# Mutants of a minibinder against an SRPBCC family protein

The starting design was a 68-residue minibinder that laid two helices against a largely hydrophobic surface of its target, an SRPBCC family protein from Pseudomonadota. All structures and binding outcomes here were computed, not measured.

Target sequence: MSQQRIDVVQEFRKPVEEVFAYLADHNNLTKVFGIPVKRVRDGQGDVNGVGSVRSMGFAPLAVEETVVGVVQNQSIDYEITRGGGPLKNHHGRLTFTKTASGSRVQWSITFESPLPVVGTVVRQVLKQGLSMGLRKIA

Starting binder sequence: SLKAKIARLKKEGVFYLPKMFSLQQKMHKAMNSDKKEEAKPSKEYMATYDKLMATAKELAKTAKEYAQ

On binder helix 1, Lys10, Val14, Leu17 and Pro18 followed a target helix bearing Val117, Val121 and Val125, while Phe21 met target Phe33 and Ile35. Binder Gln24, Gln25 and His28 supplied hydrogen bonds. On helix 2, Tyr45, Met46 and Tyr49 rested against the target's Phe58–Leu61 loop.

1. The mutant combining Val14 to Asp and His28 to Phe showed poorer predicted binding than the starting design. Asp14 drew away from target Val121, a greasy partner ill suited to a charge. Phe28 kept histidine's packing but could not hydrogen-bond to target Thr30. Either loss may have mattered, and neither mutation was kept.

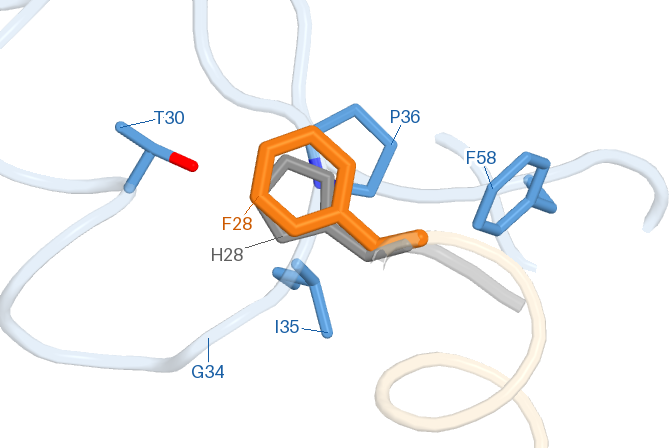
His28 to Phe, with the old side chain in gray, the new in orange, and target Thr30, Gly34, Ile35, Pro36 and Phe58 in blue. In every panel, a dashed line is a polar contact in that particular model; some don't hold up in repeat predictions, and the text doesn't count them.

2. When Leu17 to Gly and Pro41 to Leu were applied, predicted binding went up, making this the running best. Binder positions 10, 14, 17 and 18 lost packing on the target's valines, but Phe21 gained target Gln128, Gly129 and Met132. Position 41 made no lasting contact either way. Removing bulk at 17 may have let the helix settle differently, though neither mutation was tested alone.

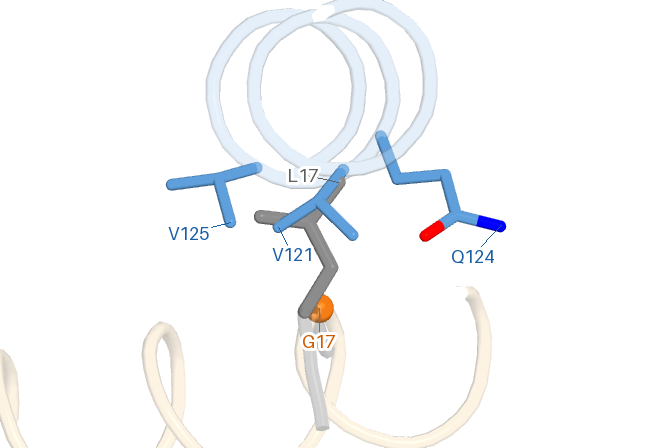
Leu17 to Gly near target Val121, Gln124 and Val125, with the old binder laid onto the new pose.

3. The Pro18 to Leu mutant was expected to bind more tightly than the running best, and replaced it. Proline had only grazed target Gln124, whereas leucine packed against Val125 and Gln128. Binder Lys10 and Val14 regained their valine contacts, although Phe21 lost several partners. Leucine probably helped by adding nonpolar surface and restoring a backbone NH to the helix.

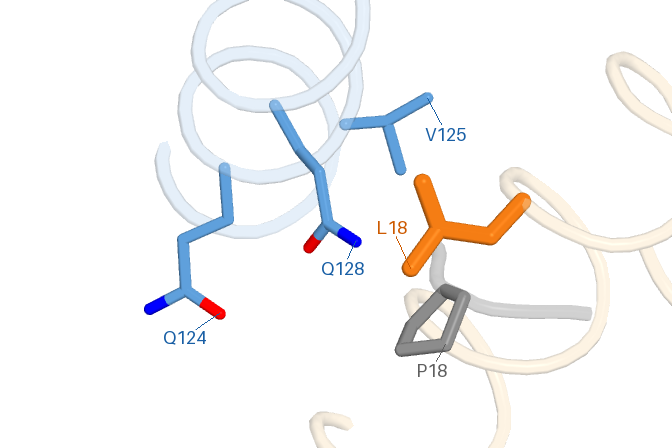
Pro18 to Leu beside target Gln124, Val125 and Gln128.

4. With Leu18 to Lys and Gln25 to Gly, the binder was predicted to bind less tightly, and both were dropped. Lys18 only brushed target Val125. Gly25 lost glutamine's hydrogen bond to the target Phe33 backbone and most of its contact with Gly34. Binder Lys10 and Val14 also lost packing, and new contacts from Phe21 and His28 apparently did not compensate.

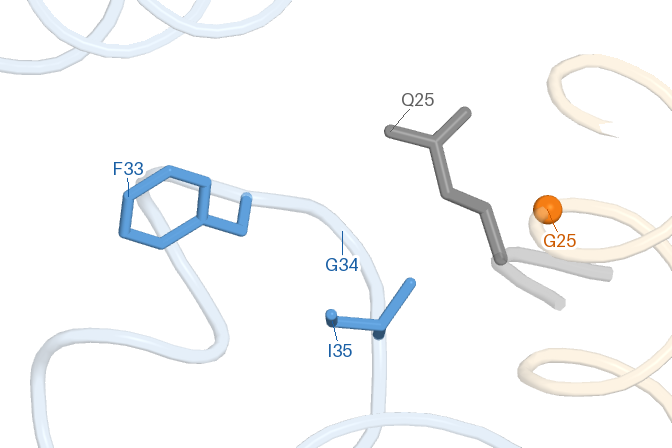
Gln25 to Gly beside target Phe33, Gly34 and Ile35.

5. The mutant carrying Val14 to Leu and Tyr45 to Glu looked, as modelled, like a far worse binder than the running best. Tyr45 had covered target Phe58, Ala59 and Pro60 and hydrogen-bonded to the Phe58 backbone, but glutamate hardly reached them. Leu14 kept target Gln124 and lost Val121. The missing aromatic ring was a plausible cause, but was not isolated.

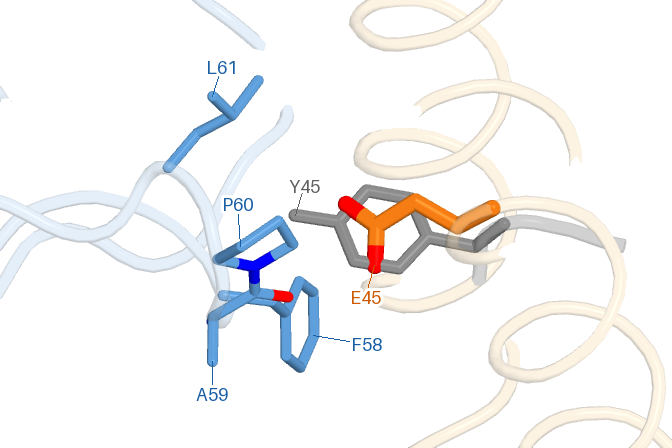
Tyr45 to Glu at the target's Phe58–Leu61 loop.

6. Lys35 to Pro with Ser42 to Lys did essentially nothing to predicted binding. Neither helix 2 position engaged the target consistently before or after, and the running best stood.

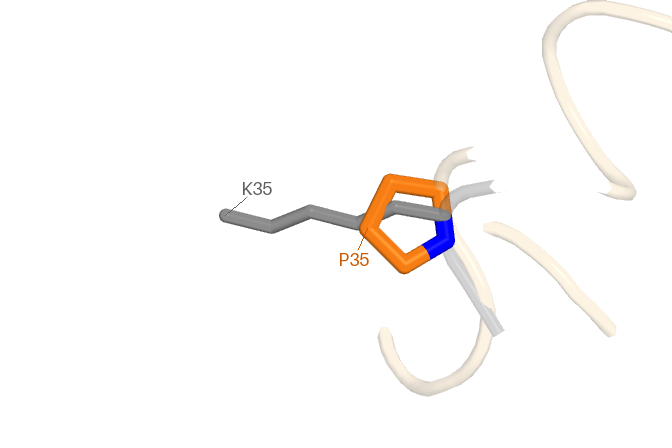
Lys35 to Pro, with no target residue close enough to draw.

7. The mutant pairing Val14 to Ala with Met27 to Pro showed far poorer computed binding. Val14 had rested on target Val121 and Gln124, and Met27 on target Phe58. The mutant could not be placed reliably, so its contacts were unknown. Proline may have disrupted helix 1 between Gln24 and His28, both hydrogen-bonding residues, while alanine offered less surface for packing.

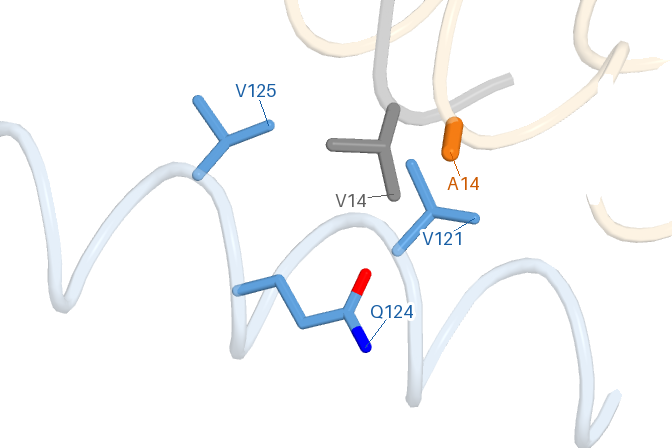
Val14 to Ala with target Val121, Gln124 and Val125.

8. When Leu18 to Met was applied, predicted binding stayed about flat. Methionine covered target Val125 and Gln128 as leucine had, suggesting that either long nonpolar side chain suited this spot. Leu18 was retained.

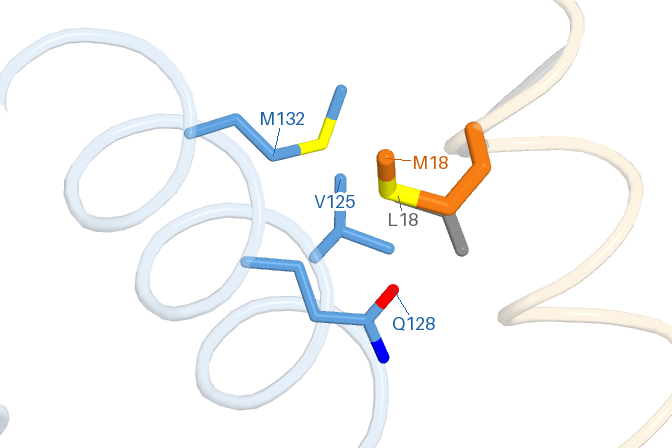
Leu18 to Met near target Val125, Gln128 and Met132.

9. The mutant with Glu12 to Lys and Tyr66 to Leu was expected to bind about as well as the running best, and was not adopted. Both the charge reversal and the loss of a ring fell outside the interface.

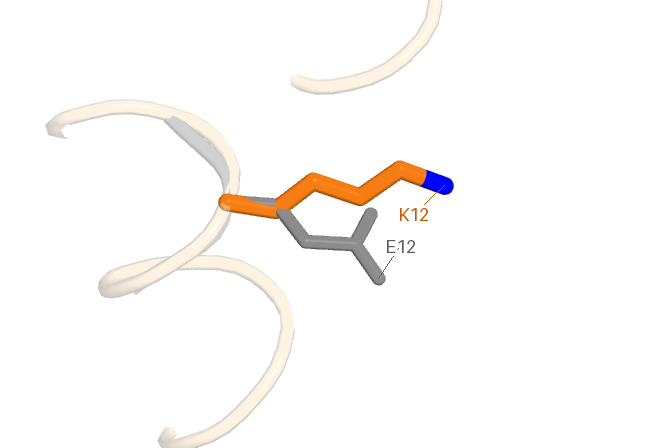
Glu12 to Lys, with no target residue near enough to show.

10. With Gly13 to Trp and Leu18 to Ile, the modelled binder appeared to bind less tightly. Tryptophan reached target Val118 and Val121, where glycine had offered little, but binder Leu59 lost Val118. Ile18 lost target Val125 and only skimmed Gln128. Isoleucine's branching near the backbone may have fitted poorly, or tryptophan may have crowded its neighbours. Neither was kept.

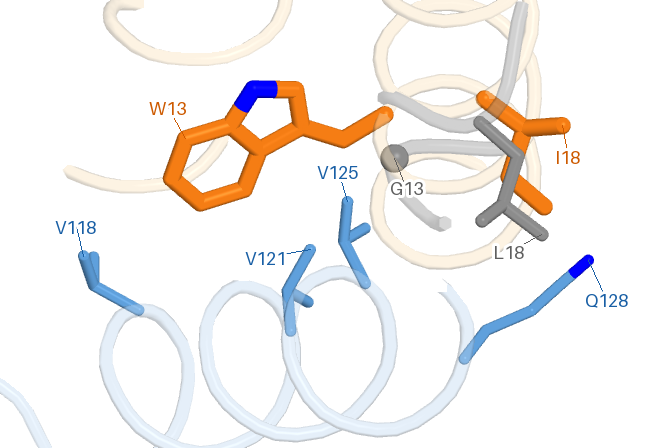
Gly13 to Trp and Leu18 to Ile along target Val118, Val121, Val125 and Gln128.

11. The mutant combining Met20 to Ala and Ala56 to Leu looked like a better binder in the predictions, and became the running best. Ala56 had scarcely met target Val118, while Leu56 packed against Val121. Ala20 gave up most of methionine's contact with target Leu61, which binder Tyr45 picked up. Shifting bulk from helix 1 to helix 2 may have improved the hydrophobic fit, but the two contributions were not separated.

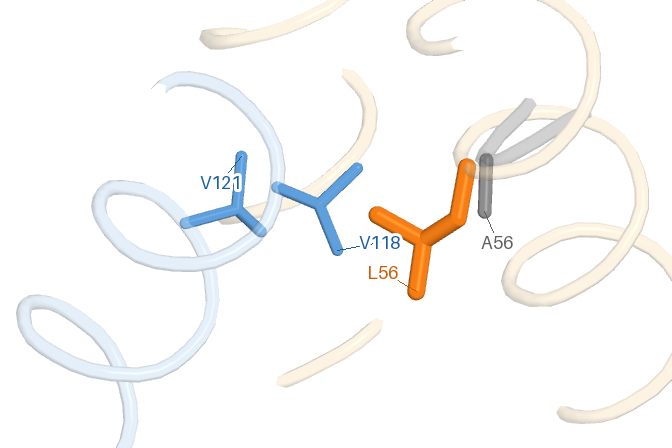
Ala56 to Leu beside target Val118 and Val121.

12. Met31 to Leu had essentially no effect on computed binding, and was not kept. Methionine's faint contacts with target Pro36 and Phe58 disappeared, suggesting that they had contributed little.

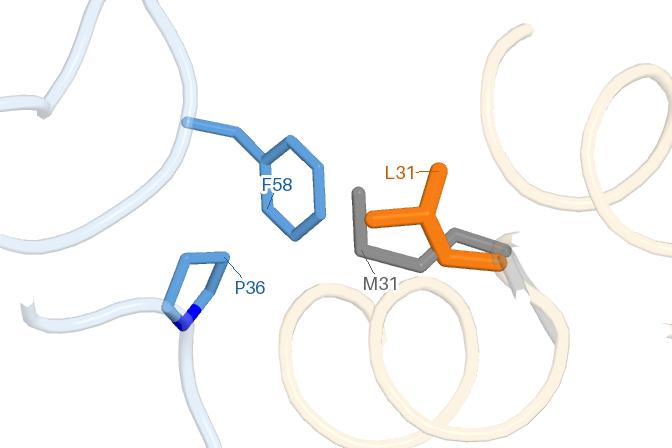
Met31 to Leu near target Pro36 and Phe58.

13. The Val14 to Ile mutant showed roughly unchanged predicted binding. Both branched side chains lay against target Val121 and Gln124, so the extra carbon found no new partner. Val14 stayed.

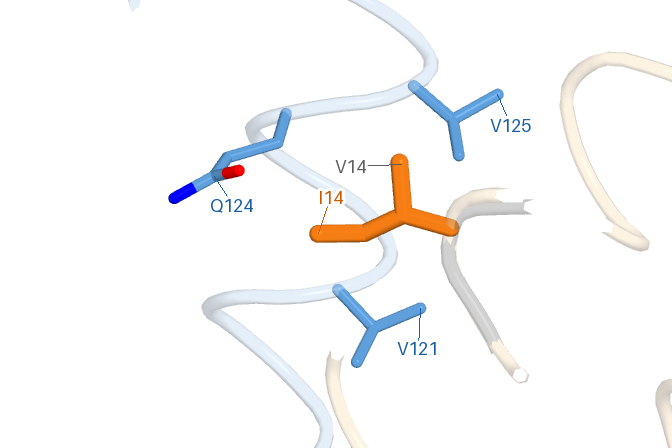
Val14 to Ile beside target Val121, Gln124 and Val125.

14. When Ile6 to Val was applied, computed binding stayed about level. The shorter side chain lost only a glancing contact with target Val117, which seemed dispensable. The running best kept Ile6.

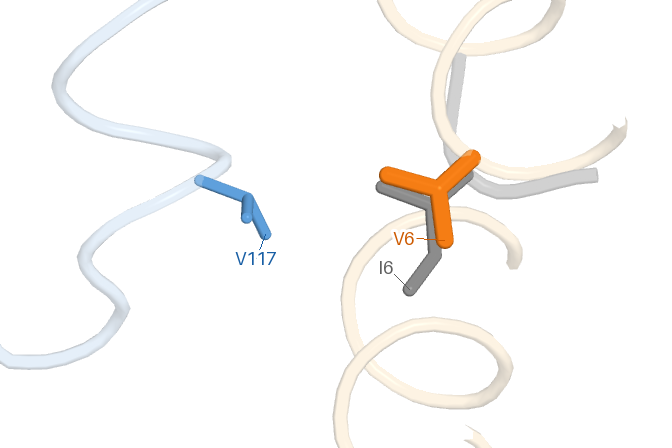
Ile6 to Val near target Val117.

15. The Tyr49 to Phe mutant was predicted to bind about as well as the running best. The ring still sat on target Pro60 and Leu61, implying that the hydroxyl added little. Tyr49 was retained.

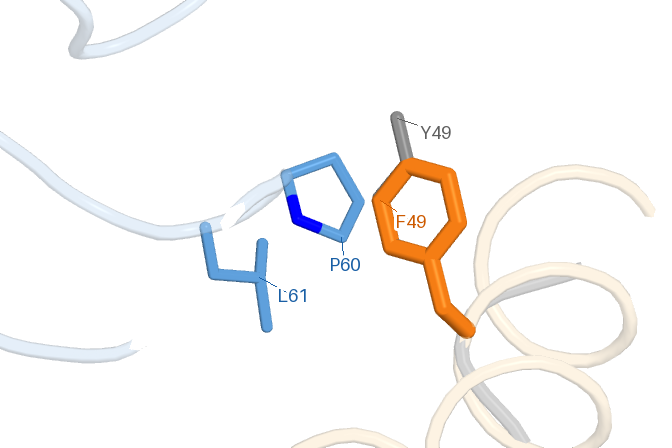
Tyr49 to Phe beside target Pro60 and Leu61.

16. With Gln24 to Arg and Leu56 to Glu, the binder was predicted to bind far less tightly. Arg24 lost the hydrogen bond to the target Phe58 backbone and lay on Leu61 instead. Glu56 left target Val121 for Leu115, Val117 and Val118, hydrogen-bonding to the backbone of the latter two. The binder shifted, and its Lys10 and Val14 also came off Val121. The new bonds apparently could not repay the disrupted fit.

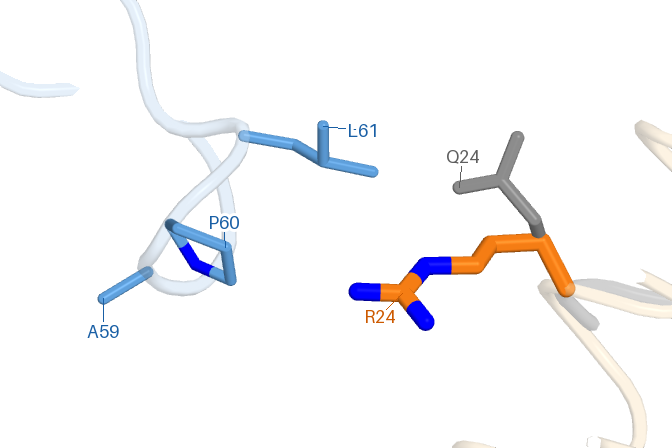
Gln24 to Arg near target Ala59, Pro60 and Leu61, with the old binder laid onto the new pose.

17. The His28 to Tyr mutant looked, as modelled, like neither a better nor a worse binder than the running best. Tyrosine preserved the hydrogen bond to target Thr30 and the packing against Gly34, Ile35, Pro36 and Phe58. Added packing on Thr30 brought no evident benefit, and His28 stayed.

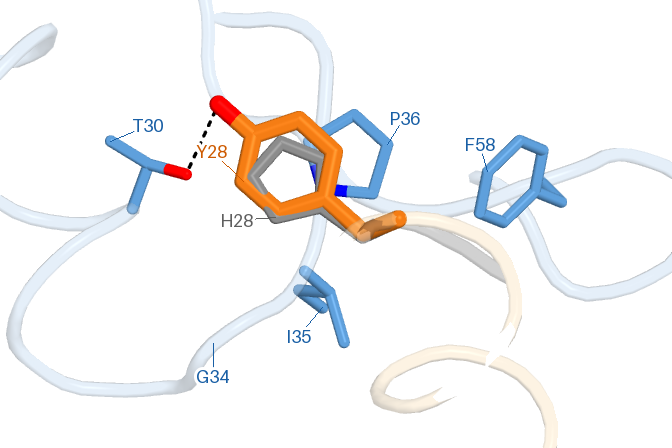
His28 to Tyr among target Thr30, Gly34, Ile35, Pro36 and Phe58.

18. Gly17 to Arg with Ala20 to Met greatly reduced predicted binding. The small residues had lightly touched target Val125 and Leu61, respectively, and the mutant gave no dependable bound structure for comparison. Arginine probably forced bulk and charge against the target's valines. Met20 had been accommodated earlier, though never alongside Leu56, so it may also have contributed.

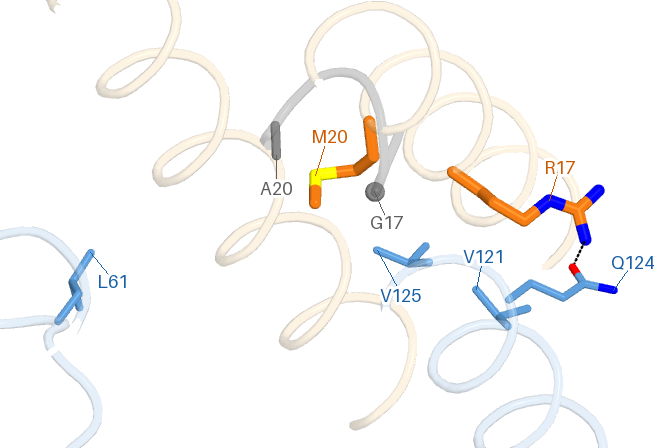
Gly17 to Arg and Ala20 to Met with target Leu61, Val121, Gln124 and Val125.

The best design overall was mutant 11, carrying Leu17 to Gly, Pro18 to Leu, Met20 to Ala, Pro41 to Leu and Ala56 to Leu. Its interface was modelled with confidence, and it was predicted to bind far better than the starting design.

Final binder sequence: SLKAKIARLKKEGVFYGLKAFSLQQKMHKAMNSDKKEEAKLSKEYMATYDKLMATLKELAKTAKEYAQ

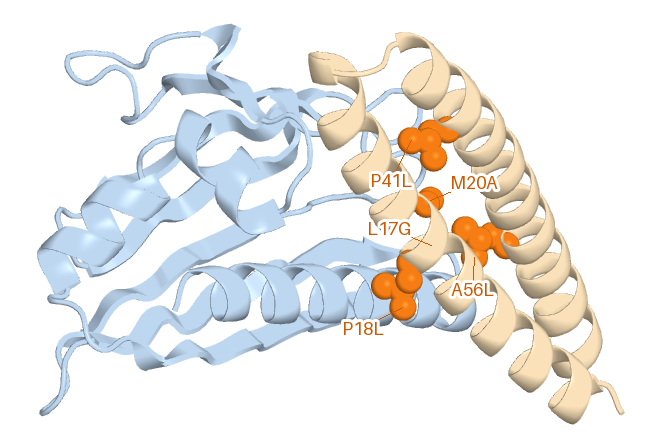
The final complex, with the target in pale blue, the binder in pale orange, and side chains that differ from the start as orange spheres.

Along the target's valine-rich helix, the predictions favored nonpolar packing: Val or Ile at binder position 14, Leu or Met at 18, and Leu at 56, supported by Lys10, Leu59 and Ala63. They also favored small residues at 17 and 20. Only the gain at 18 was isolated, since those involving 17, 20 and 56 came from double mutants.

Around the target's loops, the favored designs combined rings with hydrogen bonds. Binder Gln24 and Tyr45 bonded to the target Phe58 backbone, and Gln25 to that of target Phe33, while binder Phe21, Met27 and Met46 added packing. Position 28 suited a ring able to hydrogen-bond, His or Tyr, and 49 accepted Tyr or Phe. On the less certain evidence of double mutants, the predictions favored avoiding new charges at 14, 17, 18, 24, 45 and 56, proline within helix 1, and mutations that removed these hydrogen bonds.